# Nanobody variants against the protein ApaG

Target, ApaG from Pseudomonadota: MSAGVRVEVHVKPEYAEVHSDPGNRRYLFIYHVSIYNAGTVSVQLLSRYWQISDADGRVEEVQGDGVVGQQPVIAAGQAFYYHSFCVLETPVGCMQGSYRMSRPDDGEVFDVPIAAFTLAVPGSLN

Starting nanobody, numbered sequentially along the chain: QVQLVESGGGLVQAGGSLRLSCAASGSISSIFRMGWYRQAPGKQRELVAAIFLTDDIEYADSVKGRFTLSRDNAKNTVYLQMNSLKPEDTAVYYCNVERGQDYWGQGTQVTVSS

Predicted starting complex, target first:
Amino acid sequence: MSAGVRVEVHVKPEYAEVHSDPGNRRYLFIYHVSIYNAGTVSVQLLSRYWQISDADGRVEEVQGDGVVGQQPVIAAGQAFYYHSFCVLETPVGCMQGSYRMSRPDDGEVFDVPIAAFTLAVPGSLN
Amino acid sequence: QVQLVESGGGLVQAGGSLRLSCAASGSISSIFRMGWYRQAPGKQRELVAAIFLTDDIEYADSVKGRFTLSRDNAKNTVYLQMNSLKPEDTAVYYCNVERGQDYWGQGTQVTVSS
Repeated sequence: MSAGVRVEVHVKPEYAEVHSDPGNRRYLFIYHVSIYNAGTVSVQLLSRYWQISDADGRVEEVQGDGVVGQQPVIAAGQAFYYHSFCVLETPVGCMQGSYRMSRPDDGEVFDVPIAAFTLAVPGSLN
Repeated sequence: QVQLVESGGGLVQAGGSLRLSCAASGSISSIFRMGWYRQAPGKQRELVAAIFLTDDIEYADSVKGRFTLSRDNAKNTVYLQMNSLKPEDTAVYYCNVERGQDYWGQGTQVTVSS
């Protein structure tokens, strides 16, 4: 853990019914991400890792530089917001992951976990 | 899996216009985001304009009202019409496609002289 670093990640998923096609096993979710720097130093997002699982036990991994094509520097007390998409073949699934980040001041690299969250078509968890 | 072909960069006088083109081919049926990013020397790469699967278009504040992103779905091509160009628009412009992973073009230089 890097000194002066505290990063809080909040993710809010939503089902995009208009862009989904359940008859062809296509369930599209939009996920809205807030990355808040609650620390005392700037941090820079370098890369993302996602593990995506569905109700049939399929797992997909995504690894890539940045988020939405950017590697934002997030100052202390500031947040970066973005959204992206996930397509499942089942009406329920799960995402979790991490961001690889750095302290721009000294280049120290560290990981920020993204706690698992459920993707679900409304009413499908019951 | 995704191939990107960029064109349209070059040298232009301030106040002039350029049109960038990026054609995507390969496995392109589920593109979540497609658009343009730019990077000037010594700066971070920044969003210029992108269109999302939902058909929402996002522009950087610095180009809003001057640049227009459009898409030809039949050709899987996006165009960036850049009007009223300023020297601060000078950068390498990269086409980007995201479909789970990101794919990037090789970049095309845009230079705006004063």

All structures and binding outcomes here were predicted rather than measured, and experiments might show otherwise.

## 1. R33L

The binder's R33, in CDR1, lay against target V68. R33L left the nanobody a weaker predicted binder than the starting design. The leucine touched target F85 instead, and the pose shifted. Binder R45 and F52 gained contacts, but L53 and T54 lost theirs with F85, suggesting that the arginine had helped set the binder's orientation.

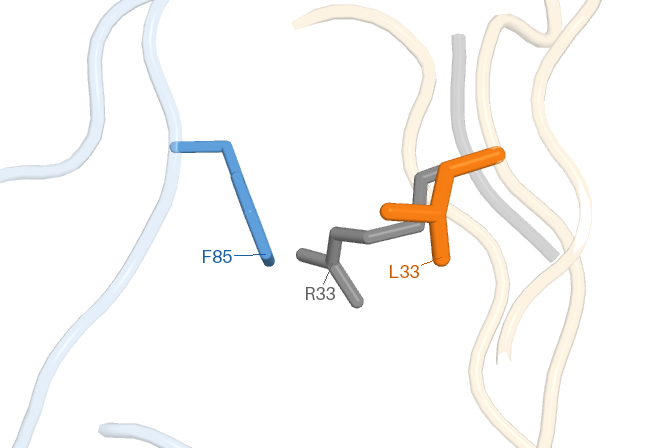
R33L near target F85, with the old binder laid onto the new pose, the old side chain gray, the new one orange and target residues blue. These views use one predicted model apiece and draw its polar contacts as dashes; only those that persist from model to model count as bonds in the text.

## 2. R33T and D102A

R33T replaced the arginine touching target V68, and D102A replaced the CDR3 aspartate that formed a salt bridge with target R48. Relative to the starting design, this variant was expected to bind far worse. No reliable pose emerged. Losing either the long side chain or the charge pair could have been responsible.

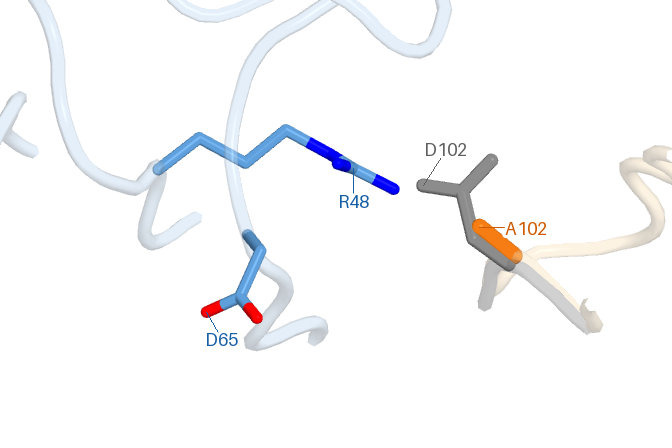
D102A near target R48 and D65, with the variant laid onto the earlier pose.

## 3. R33S

R33S put a small polar residue in place of the arginine beside target V68. According to the prediction, the variant bound far worse than the starting design. The binder could not be placed with confidence. Serine was probably too short to cover the valine as arginine had.

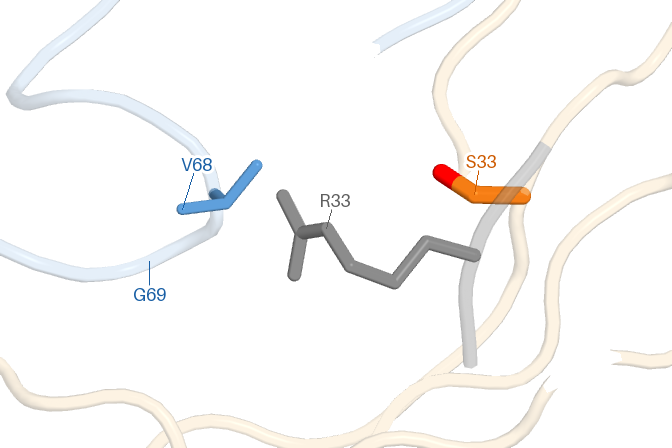
R33S near target V68 and G69.

## 4. E98Y and G100A

Both changes were in CDR3, where E98 only grazed target R48 and S84, and the backbone of G100 hydrogen-bonded to R48. With E98Y and G100A, the complex was predicted to form less readily. Y98 lay against target F85 and hydrogen-bonded to its backbone, while A100 merely brushed target V62. The pose shifted, taking binder R33 off V68 and L53 off F85. The new contacts apparently did not make up for those displaced, though neither change could be blamed individually.

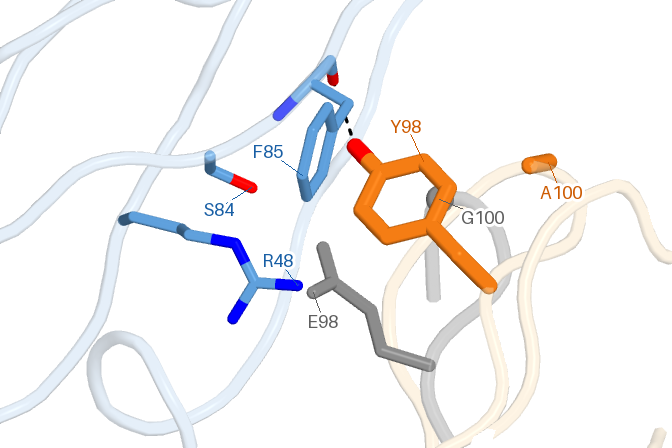
E98Y and G100A near target R48, S84 and F85.

## 5. S30T

The binder's S30, in CDR1, made only slight contact with target R26. S30T was predicted to improve binding, and the variant became the best design so far. The threonine formed a hydrogen bond with R26. Its added methyl group may have held the hydroxyl in a better orientation for that bond.

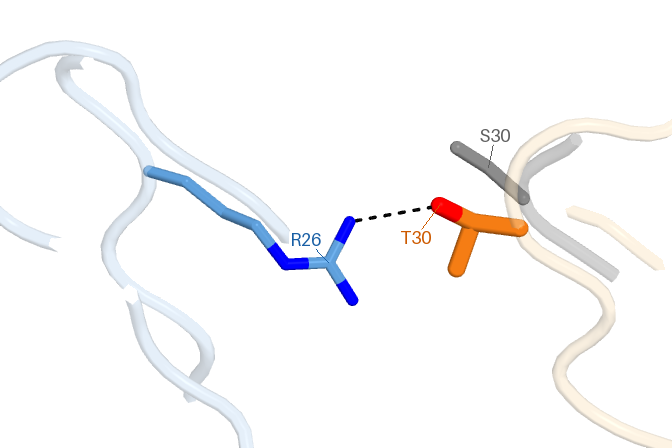
S30T near target R26.

## 6. R33K and T54I

R33K kept a positive charge at the position touching target V68, while T54I enlarged a CDR2 residue resting on target F85. Predicted affinity after these changes was greatly reduced from that of the S30T design. The variant had no dependable pose. Lysine lacks arginine's flat guanidinium group and isoleucine lacks threonine's hydroxyl, and either loss may have mattered.

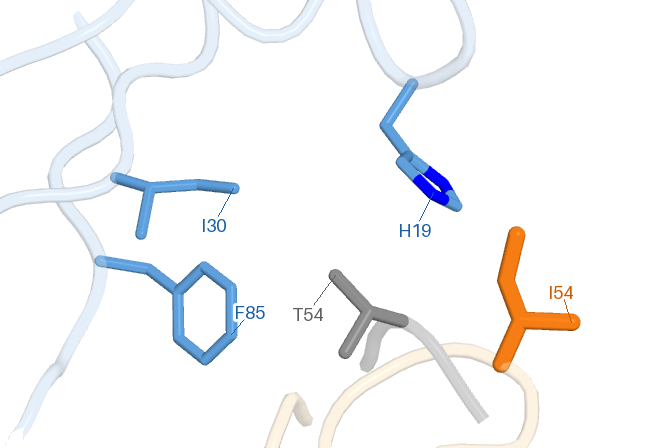
T54I near target H19, I30 and F85, with the variant laid onto the earlier pose.

## 7. R33Y

R33Y exchanged the arginine against target V68 for an aromatic residue. It left the nanobody a much weaker predicted binder than the best design so far. The pose was uncertain. Bulk alone evidently could not stand in for arginine's flexible reach and charged tip.

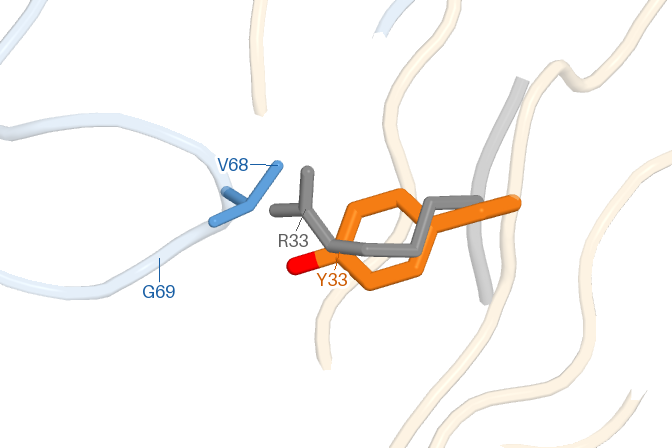
R33Y near target V68 and G69, with the variant laid onto the earlier pose.

## 8. D102Q

D102Q replaced the binder's salt-bridge partner for target R48 with a longer, neutral amide. Relative to the best design so far, the variant was predicted to bind far worse. It could not be positioned reliably. Glutamine can still form hydrogen bonds, so this result, like the variant containing D102A, suggested that the negative charge mattered.

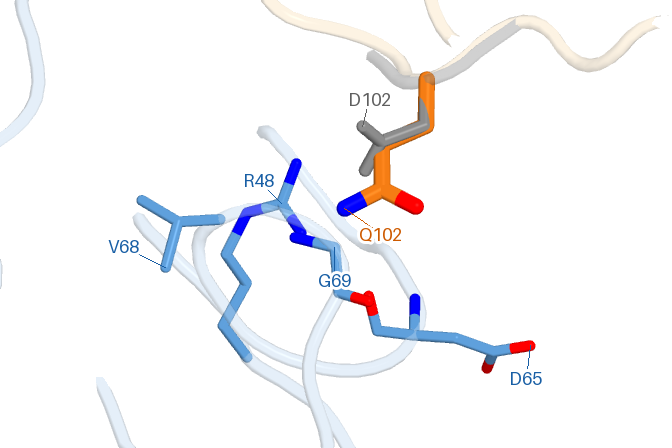
D102Q near target R48, D65, V68 and G69, with the variant laid onto the earlier pose.

## 9. S29I and G100P

The binder's S29, in CDR1, had no consistent target contact, while G100 made its backbone hydrogen bond to target R48. According to the prediction, the variant with S29I and G100P bound worse than the best design so far. I29 grazed target R26, P100 lay against target F85 without the bond to R48, and binder E98 gained a hydrogen bond to target S84. Proline may have constrained CDR3 unfavorably, but its effect was not separated from that of S29I.

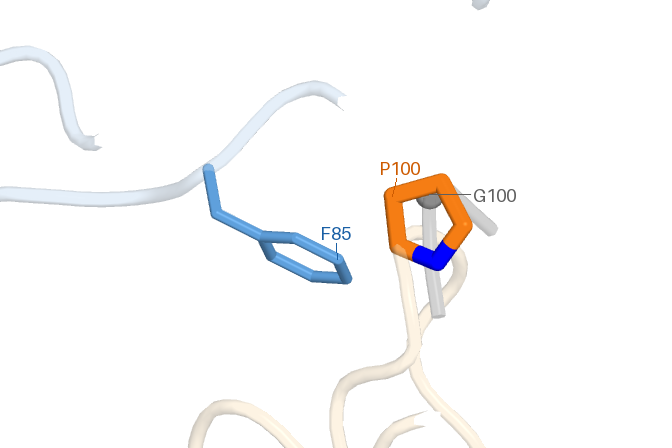
G100P near target F85.

## 10. T54S

T54S removed a methyl group from the binder residue resting on target F85. Upon this change, the modelled complex formed less readily than with the best design so far. The serine hydrogen-bonded to target H19, and the pose shifted. Despite some new contacts, binder T30 lost its bond to R26, and R33 and Y37 lost interactions with V68. Threonine's contact with F85 may have helped keep the binder in register.

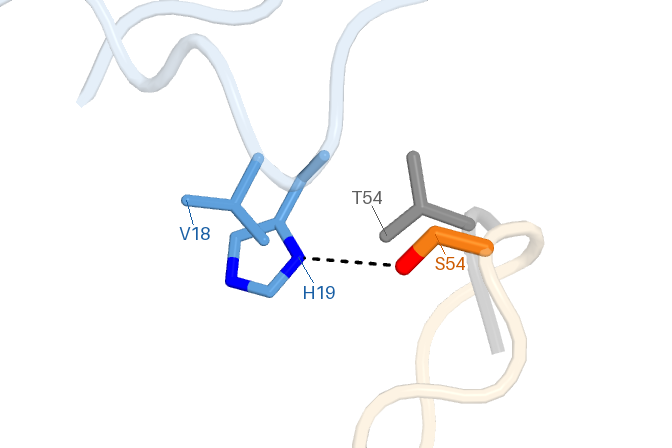
T54S near target V18 and H19, with the old binder laid onto the new pose.

## 11. F32L

The binder's F32, in CDR1, lay across target F85 and V87. F32L was expected to impair binding severely. The leucine reached F85 but not V87, and binder L53 lost contact with target H19 and F85. Gains elsewhere, including a salt bridge from binder E98 to target R48, did not compensate. A broad ring seemed necessary to span this hydrophobic patch.

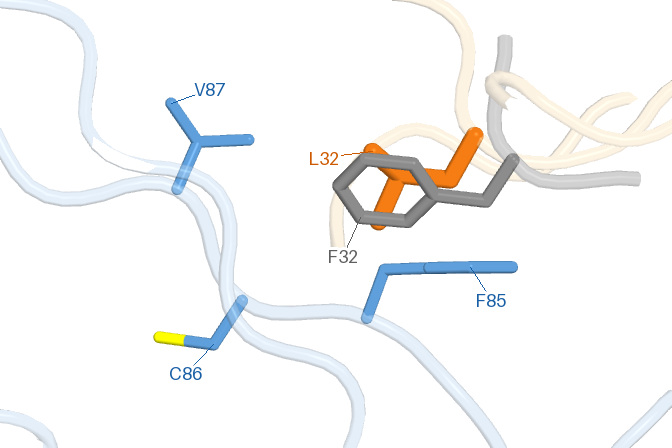
F32L near target F85, C86 and V87.

## 12. R33S

R33S again replaced the arginine touching target V68, this time in the design carrying S30T. Predicted affinity after the change was sharply reduced. The serine made no lasting contact with the target, consistent with its being too short.

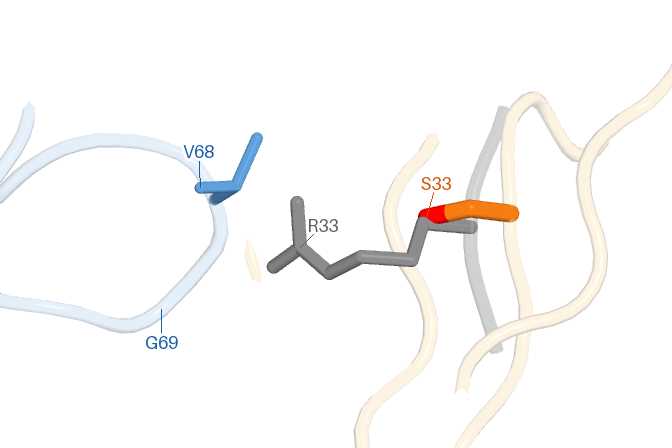
R33S near target V68 and G69.

## 13. T54V

T54V swapped a hydroxyl for a methyl group in the binder residue touching target F85. It left the nanobody a far weaker predicted binder than the best design so far. The valine lay against target H19 instead. Taken with T54S, this suggested that the position needed both threonine's branch and its hydroxyl, although the contacts did not explain the size of the loss.

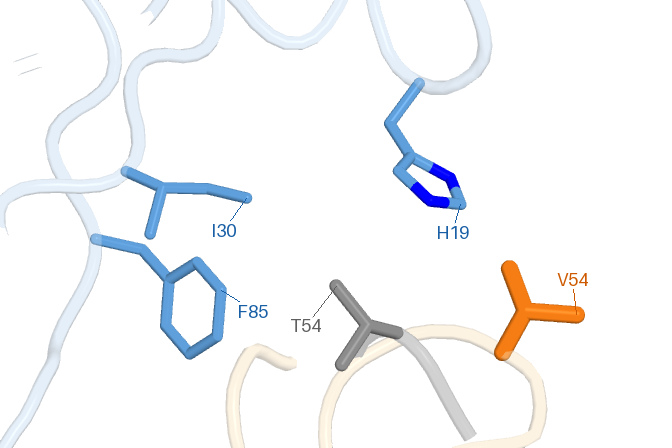
T54V near target H19, I30 and F85.

## 14. F32Y

F32Y added a hydroxyl to the binder ring covering target F85 and V87. Relative to the best design so far, the variant was computed to bind about the same, and the change was not kept. The tyrosine retained both contacts and hydrogen-bonded to the backbone of V87. The ring appeared to be what counted, with the new bond perhaps only repaying the cost of taking the hydroxyl out of water.

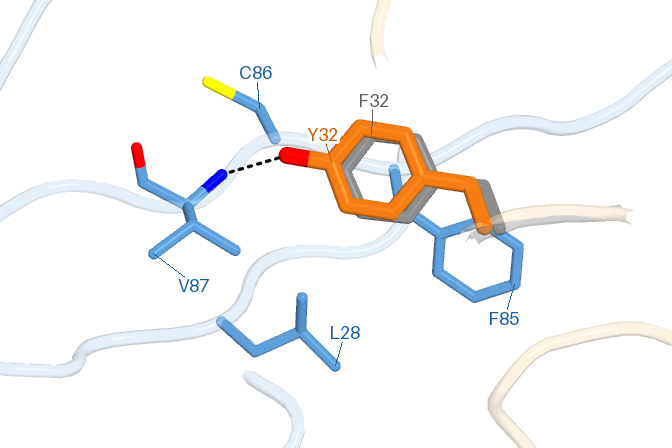
F32Y near target L28, F85, C86 and V87.

## 15. F32K

F32K replaced the same ring over target F85 and V87 with a flexible, charged chain. According to the prediction, the variant bound far worse than the best design so far. The lysine touched F85 and hydrogen-bonded to its backbone, but missed V87. Binder T30, F52 and L53 also lost contacts, suggesting that an aromatic ring here supported the surrounding interface.

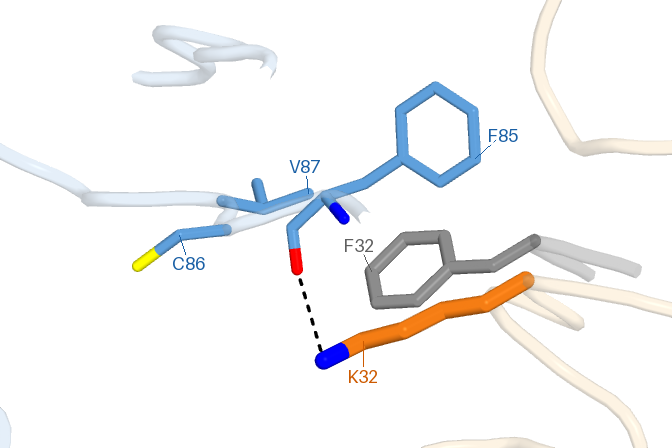
F32K near target F85, C86 and V87.

## 16. F52Y

The binder's F52, in CDR2, rested against target H83 and F85. Upon F52Y, the complex was predicted to form more readily, and this variant, which retained S30T, became the best design so far. The tyrosine kept both contacts, and binder E98 gained a hydrogen bond to target S84. That bond had also appeared in the lower-ranked variant with S29I and G100P, so the contacts did not fully explain the gain.

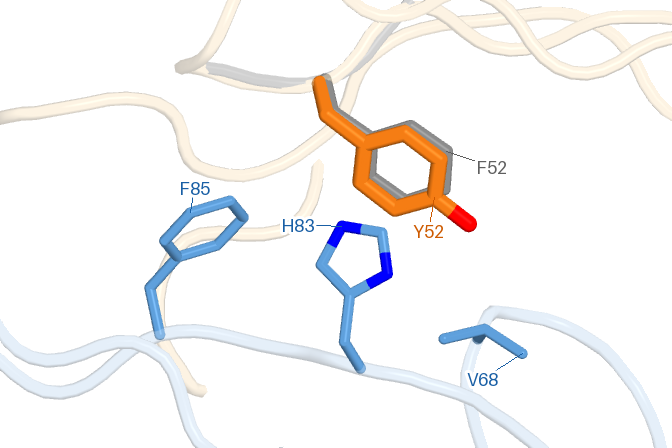
F52Y near target V68, H83 and F85.

## 17. L53F and G100N

In the best design so far, L53 in CDR2 nestled against target H19, L28 and F85, and the G100 backbone bonded to target R48. Together, L53F and G100N were predicted to impair binding severely. No trustworthy pose was found. The larger ring may have crowded its site, or asparagine may have disturbed CDR3.

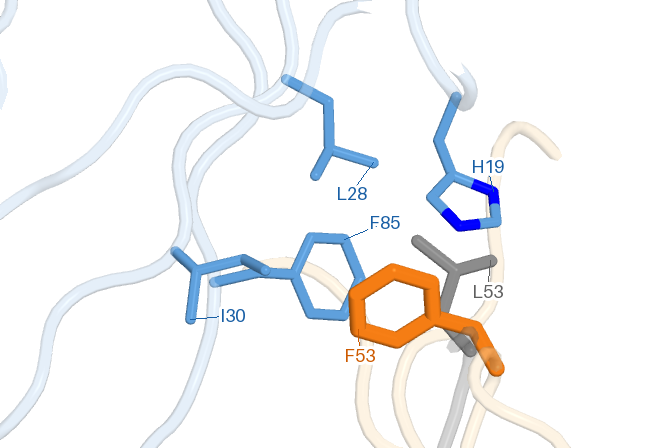
L53F near target H19, L28, I30 and F85.

## 18. G100R

G100R added a long, positive side chain to the binder residue whose backbone bonded to target R48. Predicted affinity after the change was essentially unchanged, so the best design so far was retained. The arginine preserved the backbone bond, lay against target E60 and formed a salt bridge with it. Such a pair may yield little when both charges must give up water to meet.

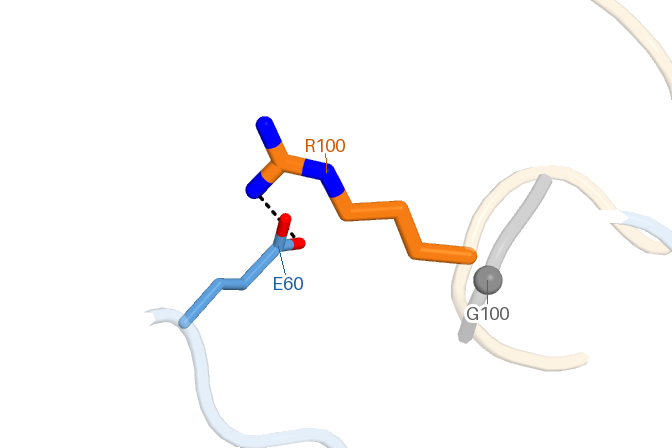
G100R near target E60.

## 19. I28T and G100R

I28T altered a CDR1 residue with no persistent target contact, and G100R again replaced the glycine bonded to target R48. The pair left the nanobody a stronger predicted binder than the best design so far, and both changes were kept. T28 made no steady contact either. R100 again lay against target E60 and formed the salt bridge, now without the backbone bond to R48. Since G100R alone had been neutral, I28T probably contributed, perhaps through the shape of CDR1. It was never tested alone, however, and the contacts did not explain the improvement.

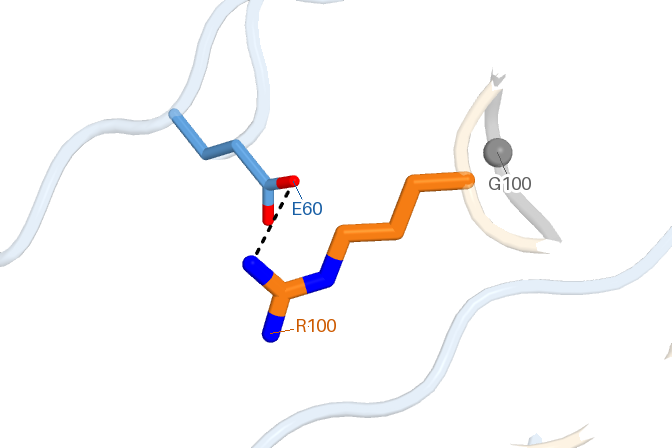
G100R near target E60.

## The final design and what the target favored

The best design overall carried I28T, S30T, F52Y and G100R. It had a confidently modelled interface and was predicted to bind far better than the starting nanobody.

Final sequence: QVQLVESGGGLVQAGGSLRLSCAASGSTSTIFRMGWYRQAPGKQRELVAAIYLTDDIEYADSVKGRFTLSRDNAKNTVYLQMNSLKPEDTAVYYCNVERRQDYWGQGTQVTVSS

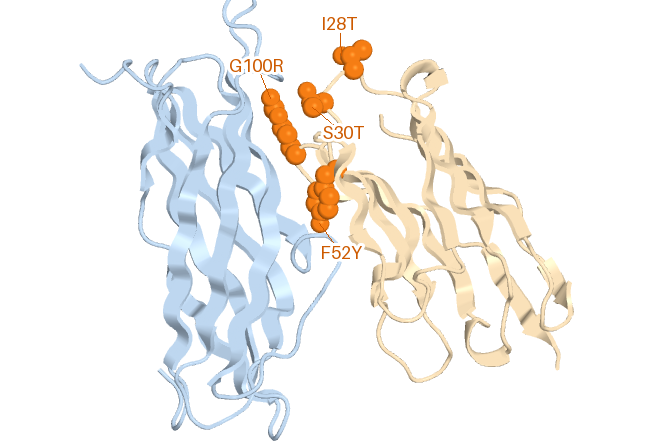
The final complex, with the target pale blue, the binder pale orange and side chains that differ from the start as orange spheres.

The predictions favored a binder that surrounded target F85 with F32, Y52, L53 and T54. Position 32 needed an aromatic ring, phenylalanine or tyrosine, that also reached target V87. Tyrosine was preferred to phenylalanine at 52, and threonine to serine or valine at 54. Leucine at 53 was replaced only in a paired change, which fared poorly.

Beside that patch, the predictions favored arginine at 33 against target V68 and aspartate at 102 opposite target R48. Framework residues Y37 and W104, never varied, covered the target loop at V68 and G69. At the edges, threonine was favored at 30 for bonding to target R26, while arginine at 100, facing target E60, came with a gain only when combined with T28.

The predictions argued against replacing R33, neutralizing D102, removing the ring at 32 or altering T54. They also argued against trading established contacts for new ones, since the gains came from variants that left the packing around target F85 intact.